# Designing a minibinder for a Bacteroidales MmcQ/YjbR protein

The target is an MmcQ/YjbR family DNA-binding protein from Bacteroidales.

Target sequence: MDIEALRDYCLSKGLATECFPFDETTLVFKVGSKMFAWVDLENPEWVILKSDPDEAIDLRDRYADILPAYHMNKKHWIQVRLEGGVPARVLKELVDCSYRLVIAKMTRKERMSLFPDGKYF

Starting binder, 65 residues: QKKLSEEEREVFERIFDEFKNQFPEFGDDLRDFLLHKFKFYLDEGIPPEEIEEILKERFRRKRRQ

Predicted complex (target, then binder):
């Protein structure tokens, strides 16, 4: 799965937007004010995603191209090599997991404001 | 998962304080992003003071008068 296909998939998520918040080479995907994926376009072989550590353990054991991203908080960021050994369906699943994790950390008020029926995909 | 030295942390906190004023819309995500970049440069062997100059030069928001 290449970077253009990744971009298209991230933007297909409900209320997802893209921005270059710091410079022309830092591509960020967010829902509301929260980042769920990002790519440094000067090093575009990796996408950075939030991950649940328990769900990611099996995938990291199976795929050399899924690595932990170094990170200070208890939320686990991972990095996934684009156009490597990770199937497109697995990368899309990881994007979906990151998107859901970000929404789950929102306040109930913000989440209900963005998704009043409680559904987000 | 390498903790920052006291010197490295002091430099990082100085960078974060400057950038949080320029990018208030990102809140906690800004800290995670900057720390990730800071640690990548440390792993490449770049001294903290040089990392500070690199980040300030590359990520400077254009000011309005």
């Amino acid at each position: 799965m290449d970077i253009e296909a990744l971009r298209d998939y991230c933007l297909s998520k409900g209320l997802a937007t893209e921005c270059f918040p710091f410079d022309e080479t830092t591509l960020v995907f967010k829902v509301g004010s929260k980042m769920f994926a990002w790519v440094d376009l000067e090093n575009p072989e990796w996408v950075i995603l939030k991950s649940d550590p328990d769900e990611a353990i099996d995938l990291r054991d199976r795929y050399a191209d899924i690595l932990p991203a170094y990170h200070m908080n208890k939320k686990h960021w991972i990095q996934v090599r684009l156009e490597g050994g990770v199937p497109a369906r697995v990368l899309k699943e990881l994007v979906d997991c990151s998107y859901r994790l970000v929404i789950a950390k929102m306040t109930r008020k913000e989440r209900m404001s963005l998704f009043p029926d409680g559904k987000y995909f | 998962q390498k903790k920052l030295s006291e010197e490295e942390r002091e430099v990082f906190e100085r960078i974060f304080d400057e950038f949080k004023n320029q990018f208030p819309e990102f809140g906690d995500d800004l800290r995670d992003f900057l720390l990730h970049k800071f640690k990548f440069y440390l792993d490449e062997g770049i001294p903290p003071e040089e990392i500070e100059e690199i980040l300030k030069e590359r990520f400077r928001r254009k000011r309005r008068q």

All structures and outcomes here are computed predictions, untested by experiment.

## Phenylalanine in place of Leu35

Is predicted binding increased, decreased or unchanged by this replacement in the binder's second helix? Essentially unchanged. The model cannot place the binder reliably with either side chain, so there are no contacts to interpret. The starting design remains the baseline, the best so far.

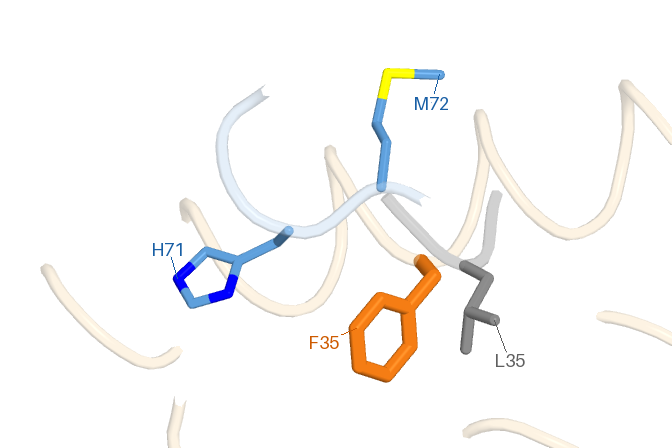
Phenylalanine in place of Leu35 near target His71 and Met72, with the old side chain gray, the new one orange and target residues blue. Each close-up shows one of several predicted models, with close polar atoms joined by dashes; the text goes by what most predictions agree on, which may be fewer bonds.

## Tyrosine in place of Phe26, tryptophan in place of Phe33

Does this pair make the design a weaker binder? No, a far stronger one is predicted, and it becomes the baseline.

A defined pose now appears. Binder Tyr26, in a loop, lies against target Pro21, Phe22, Lys30 and Met35 and hydrogen-bonds to Lys30. Binder Trp33, in the second helix, meets target Phe22, Thr26 and Trp38 and hydrogen-bonds to Thr26. Both offer a ring plus a polar group that phenylalanine lacks, which plausibly suits this partly polar surface, though their contributions cannot be separated.

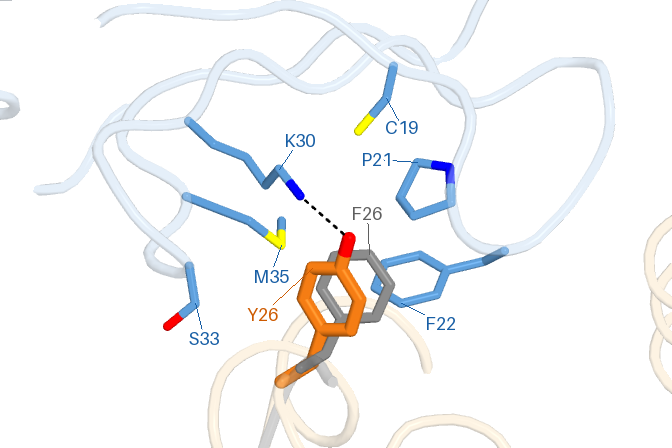
Tyrosine in place of Phe26, with target Pro21, Phe22, Lys30 and Met35.

## Glutamine in place of Asp28, alanine in place of Pro48

Does this variant gain or lose affinity? Neither; predicted affinity is about the same, and the baseline stays. Binder Asp28, in the second helix, only grazes target Lys75, and glutamine makes no lasting contact. Position 48, in the third helix, stays off the target with either residue.

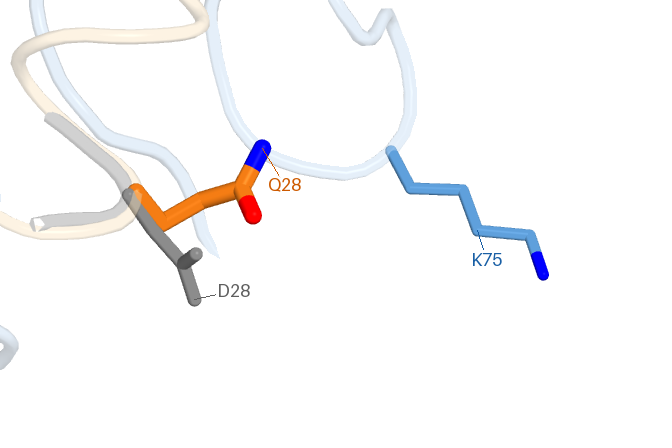
Glutamine in place of Asp28, with target Lys75.

## Arginine in place of Lys39

Would this replacement disrupt binding? No, modelled binding looks undisturbed, and the baseline stands. It keeps a positive charge on the binder's second helix, where neither side chain steadily touches the target.

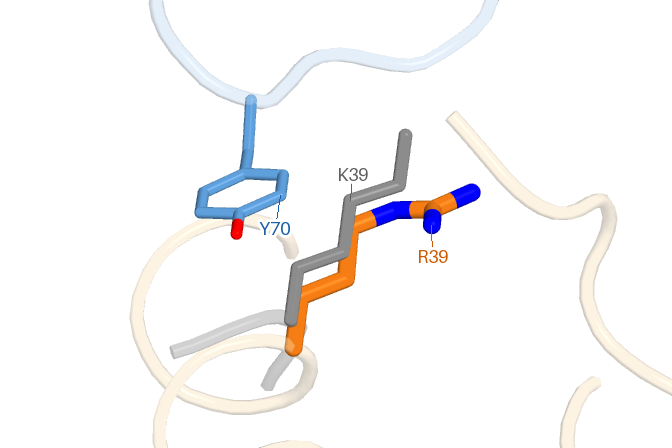
Arginine in place of Lys39, with target Tyr70.

## Asparagine in place of Asp29, histidine in place of Phe59

Does this pair cost us anything? Yes, predicted binding weakens, so neither is kept. Binder Asp29, in the second helix, forms salt bridges with target Lys50 and Lys75 and a hydrogen bond to the Met35 backbone. Neutral asparagine only rests against Met35. Position 59, in the third helix, brushes target Phe22 before and after, making Asp29 the likelier, though unproven, source of the loss.

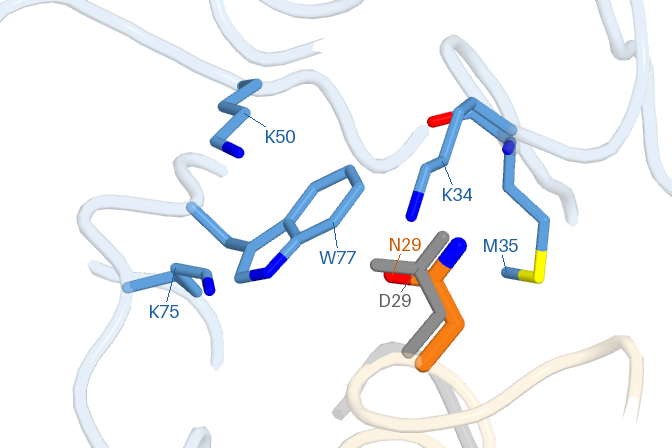
Asparagine in place of Asp29, with target Met35, Lys50 and Lys75.

## Lysine in place of Arg61

How does predicted affinity respond? It holds steady, and the baseline stays. On the binder's third helix, lysine reaches target Glu24, whereas arginine has no stable partner. Contacts with target Asp40, Glu42 and Asn43 slip elsewhere, perhaps offsetting any benefit.

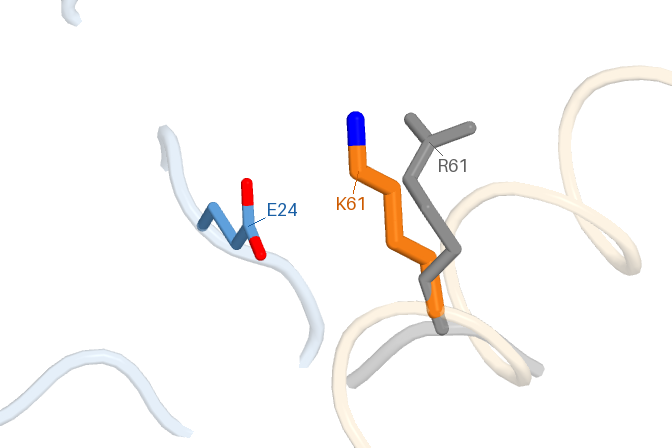
Lysine in place of Arg61, with target Glu24.

## Tyrosine in place of Phe23, arginine in place of Lys37

Is predicted binding increased, decreased or unchanged? Decreased, and the pair is dropped.

In the binder's second helix, arginine keeps lysine's salt bridges to target Asp40 and Glu42 and adds bonds to Asp23 and Thr25. In the binder's loop, however, position 23 leaves target Pro21, while Tyr26 loses its hold on target Lys30 and Met35. That disturbance may outweigh the added polar contacts, but either replacement could be responsible.

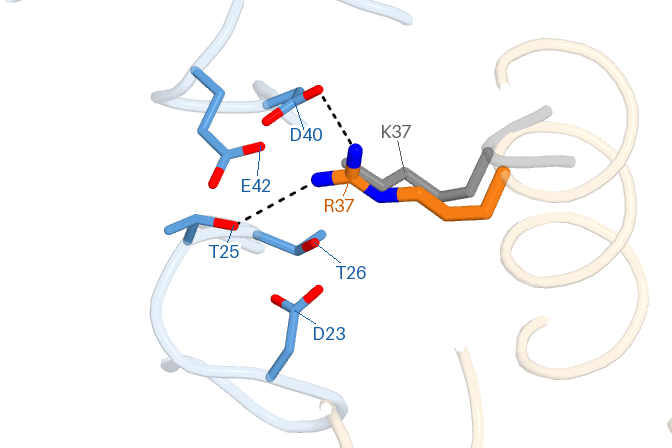
Arginine in place of Lys37, with target Asp23, Thr25, Asp40 and Glu42.

## Glutamine in place of Asp28

Does this replacement alone weaken the binder? No, predicted binding is about the same, and the baseline stands. Position 28 again gives up its faint touch on target Lys75. Neighbouring binder Asp29 also loses its salt bridge to Lys75, suggesting that this bridge is dispensable.

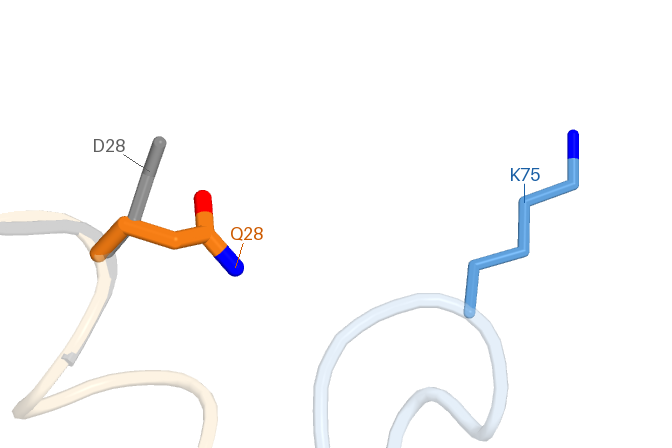
Glutamine in place of Asp28, beside target Lys75.

## Tyrosine in place of Lys62

Does this variant gain or lose affinity? Neither, by prediction, so it is not adopted. From the binder's third helix, both side chains hydrogen-bond to the backbone of target Phe20 and lie against Phe22 and Asp23. Tyrosine trades packing against Phe20 for Glu24. Reach and hydrogen bonding may matter more here than charge.

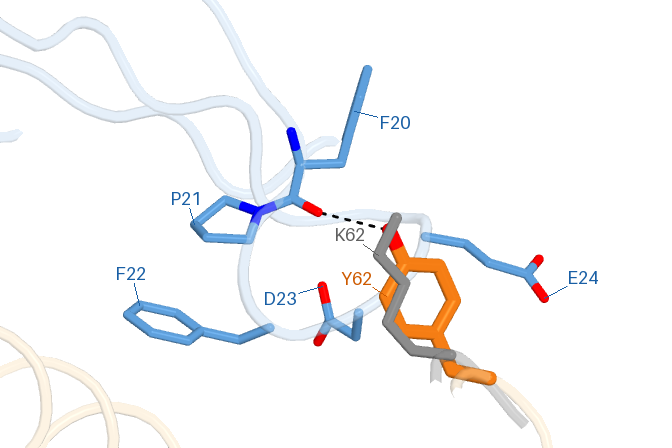
Tyrosine in place of Lys62, with target Phe20, Phe22, Asp23 and Glu24.

## Tryptophan in place of Phe23, alanine in place of Glu25

Would these replacements in the binder's loop disrupt binding? Yes, predicted binding suffers, and both are dropped. Tryptophan extends phenylalanine's contact with target Pro21 to Phe22, while position 25 stays marginal near target Ser33. The larger ring might crowd the loop, but the contacts give no clear explanation.

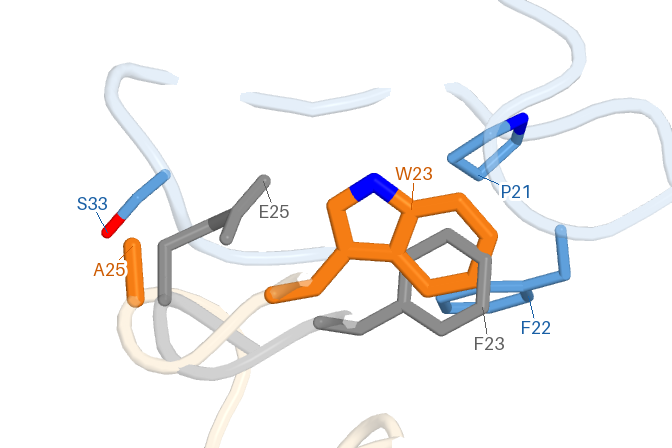
Tryptophan in place of Phe23 and alanine in place of Glu25, with target Pro21, Phe22 and Ser33.

## Asparagine in place of Asp29

Does this replacement alone cost us anything? Yes, computed binding is weaker, and the aspartate stays. The bonds to target Lys50, Lys75 and the Met35 backbone vanish again, so histidine at binder position 59 is not needed to explain the earlier loss. Since other variants shed the Lys75 bridge harmlessly, Lys50 and the backbone bond probably matter more.

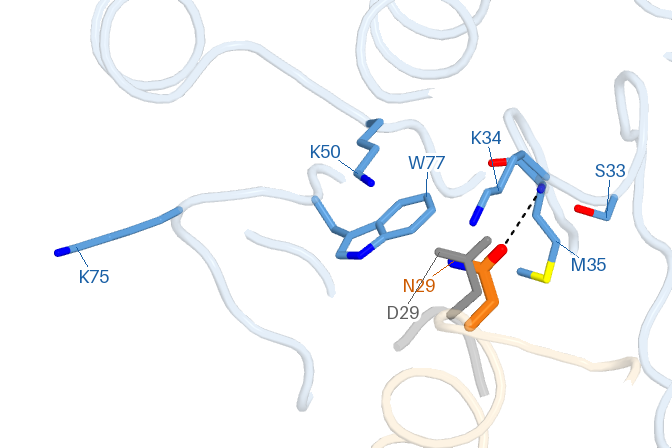
Asparagine in place of Asp29, with target Met35, Lys50, Lys75 and Trp77.

## Proline in place of Phe23, tyrosine in place of Gln65

What happens to predicted affinity? It barely moves, and the baseline stays. Proline gives up the contact with target Pro21, and tyrosine, at the binder's tip, loses glutamine's hydrogen bond to target Glu24. Neither interaction seems essential, so losing Pro21 is unlikely to explain the earlier result with tyrosine at position 23.

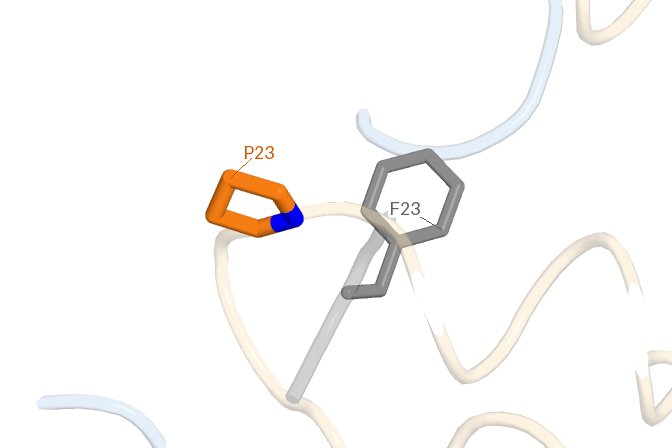
Proline in place of Phe23, with the old binder overlaid on the new pose and no target residue close enough to draw.

## Phenylalanine in place of Tyr26, glutamate in place of Arg58

Is predicted binding increased, decreased or unchanged? Decreased, so neither is kept. Phenylalanine preserves the packing at binder position 26 but lacks the hydroxyl that bonds to target Lys30. In the binder's third helix, glutamate removes arginine's salt bridge to target Glu42 and brings negative charge near target Asp23. Either change could account for the decline.

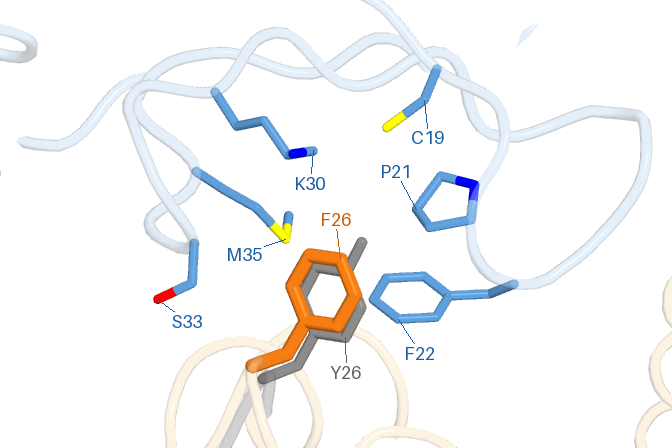
Phenylalanine in place of Tyr26, with target Pro21, Phe22, Lys30 and Met35.

## Leucine in place of Phe40

Does this replacement weaken the binder? No, predicted binding is roughly unchanged, and the baseline stands. This second-helix position shifts from target Asn43 to Tyr70, apparently accepting either hydrophobic side chain.

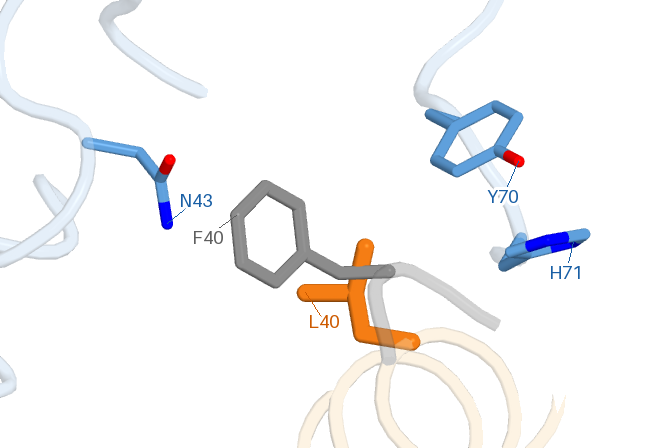
Leucine in place of Phe40, with target Asn43, Tyr70 and His71.

## Phenylalanine in place of Leu30

Does this variant gain or lose affinity? It gains a great deal of predicted affinity and becomes the baseline. Both side chains, in the binder's second helix, press against target Phe22, so no new partner explains the gain. A larger, flat ring may fit better against Phe22, which binder Tyr26 and Trp33 also touch, or steady the binder's own core.

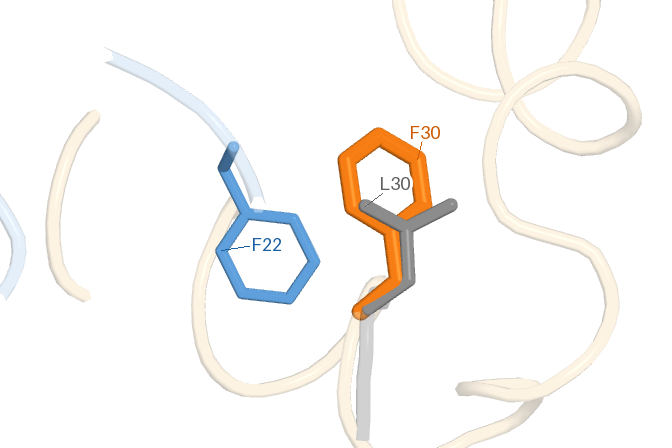
Phenylalanine in place of Leu30, with target Phe22.

## Arginine in place of Lys39, alanine in place of Lys62

Would this pair disrupt binding? Yes, modelled binding falls, and the baseline stays. Binder Lys39 now touches target Tyr70, a contact arginine loses. Alanine at 62 cannot bond to the target's Phe20 backbone, leaves Pro21 and scarcely reaches Phe22. Position 62 is the likelier cause, although arginine's earlier harmlessness at 39 comes from a different baseline.

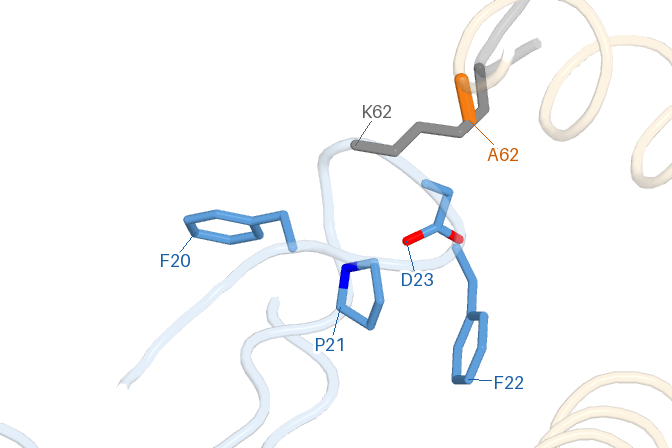
Alanine in place of Lys62, with target Phe20, Pro21, Phe22 and Asp23.

## Proline in place of Asp43

Does this replacement cost us anything? Yes, predicted binding drops sharply, and it is discarded. Aspartate only skims target Tyr70, yet with proline the pose shifts, breaking the hydrogen bonds from binder Tyr26 to target Lys30 and from binder Asp29 to the target's Met35 backbone. Proline lacks the backbone NH that helices use and may distort the binder's second helix.

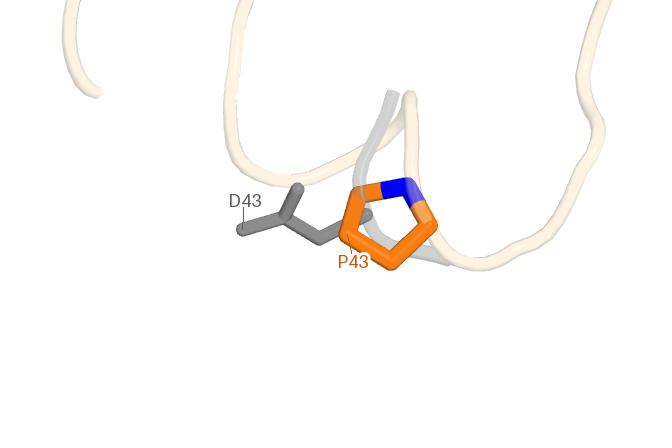
Proline in place of Asp43, with the old binder overlaid on the new pose and no target residue near enough to draw.

## Tyrosine in place of His36, phenylalanine in place of Tyr41

How does predicted affinity change with these second-helix replacements? It rises, and both are kept.

Binder His36 lies against target Trp38, Ala69 and Tyr70. Tyrosine keeps Trp38, packs against Asp40 and Met72 instead of the others, and hydrogen-bonds to Asp40 and Asn43. Phenylalanine at 41 forfeits a hydrogen bond to target Glu42. Tyr36's longer reach plausibly drives the gain, but neither replacement is tested alone.

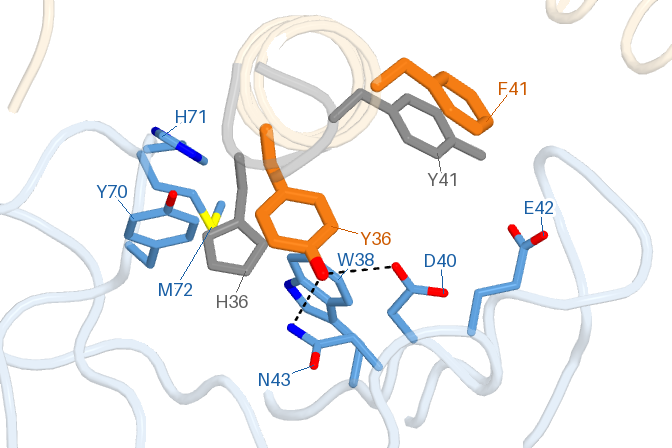
Tyrosine in place of His36 and phenylalanine in place of Tyr41, with target Trp38, Asp40, Glu42, Asn43 and Met72.

## What the predictions favor

The best design overall carries Tyr26, Phe30, Trp33, Tyr36 and Phe41. It has a confidently modelled interface and is predicted to bind far better than the start.

Final sequence: QKKLSEEEREVFERIFDEFKNQFPEYGDDFRDWLLYKFKFFLDEGIPPEEIEEILKERFRRKRRQ

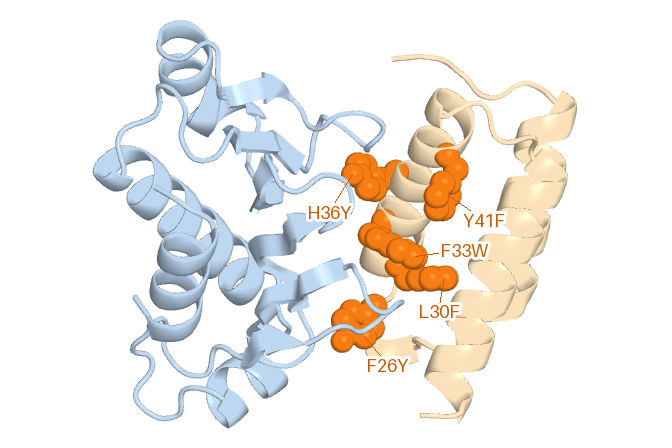
The final complex, with the target pale blue, the binder pale orange and side chains that differ from the start as orange spheres.

The predictions favor aromatic side chains around target Phe22 and Trp38. Binder Phe30 supplies packing, while Tyr26, Trp33 and Tyr36 combine rings with hydrogen bonds to target Lys30, Thr26, and Asp40 and Asn43, respectively.

Around these, the models favor a negative charge at binder position 29, facing target Lys50, and positive charges at 37 and 58, facing the target's acidic Asp23, Asp40 and Glu42. Position 62 appears to need a long hydrogen-bond donor that reaches the target's Phe20 backbone. Binder positions 28, 40 and 61 tolerate the replacements tried.

The predictions argue against neutralizing binder Asp29 or putting proline at 43. Less certainly, because the evidence comes from paired replacements, they also discourage enlarging Phe23, shortening Lys62, removing Tyr26's hydroxyl and reversing Arg58's charge.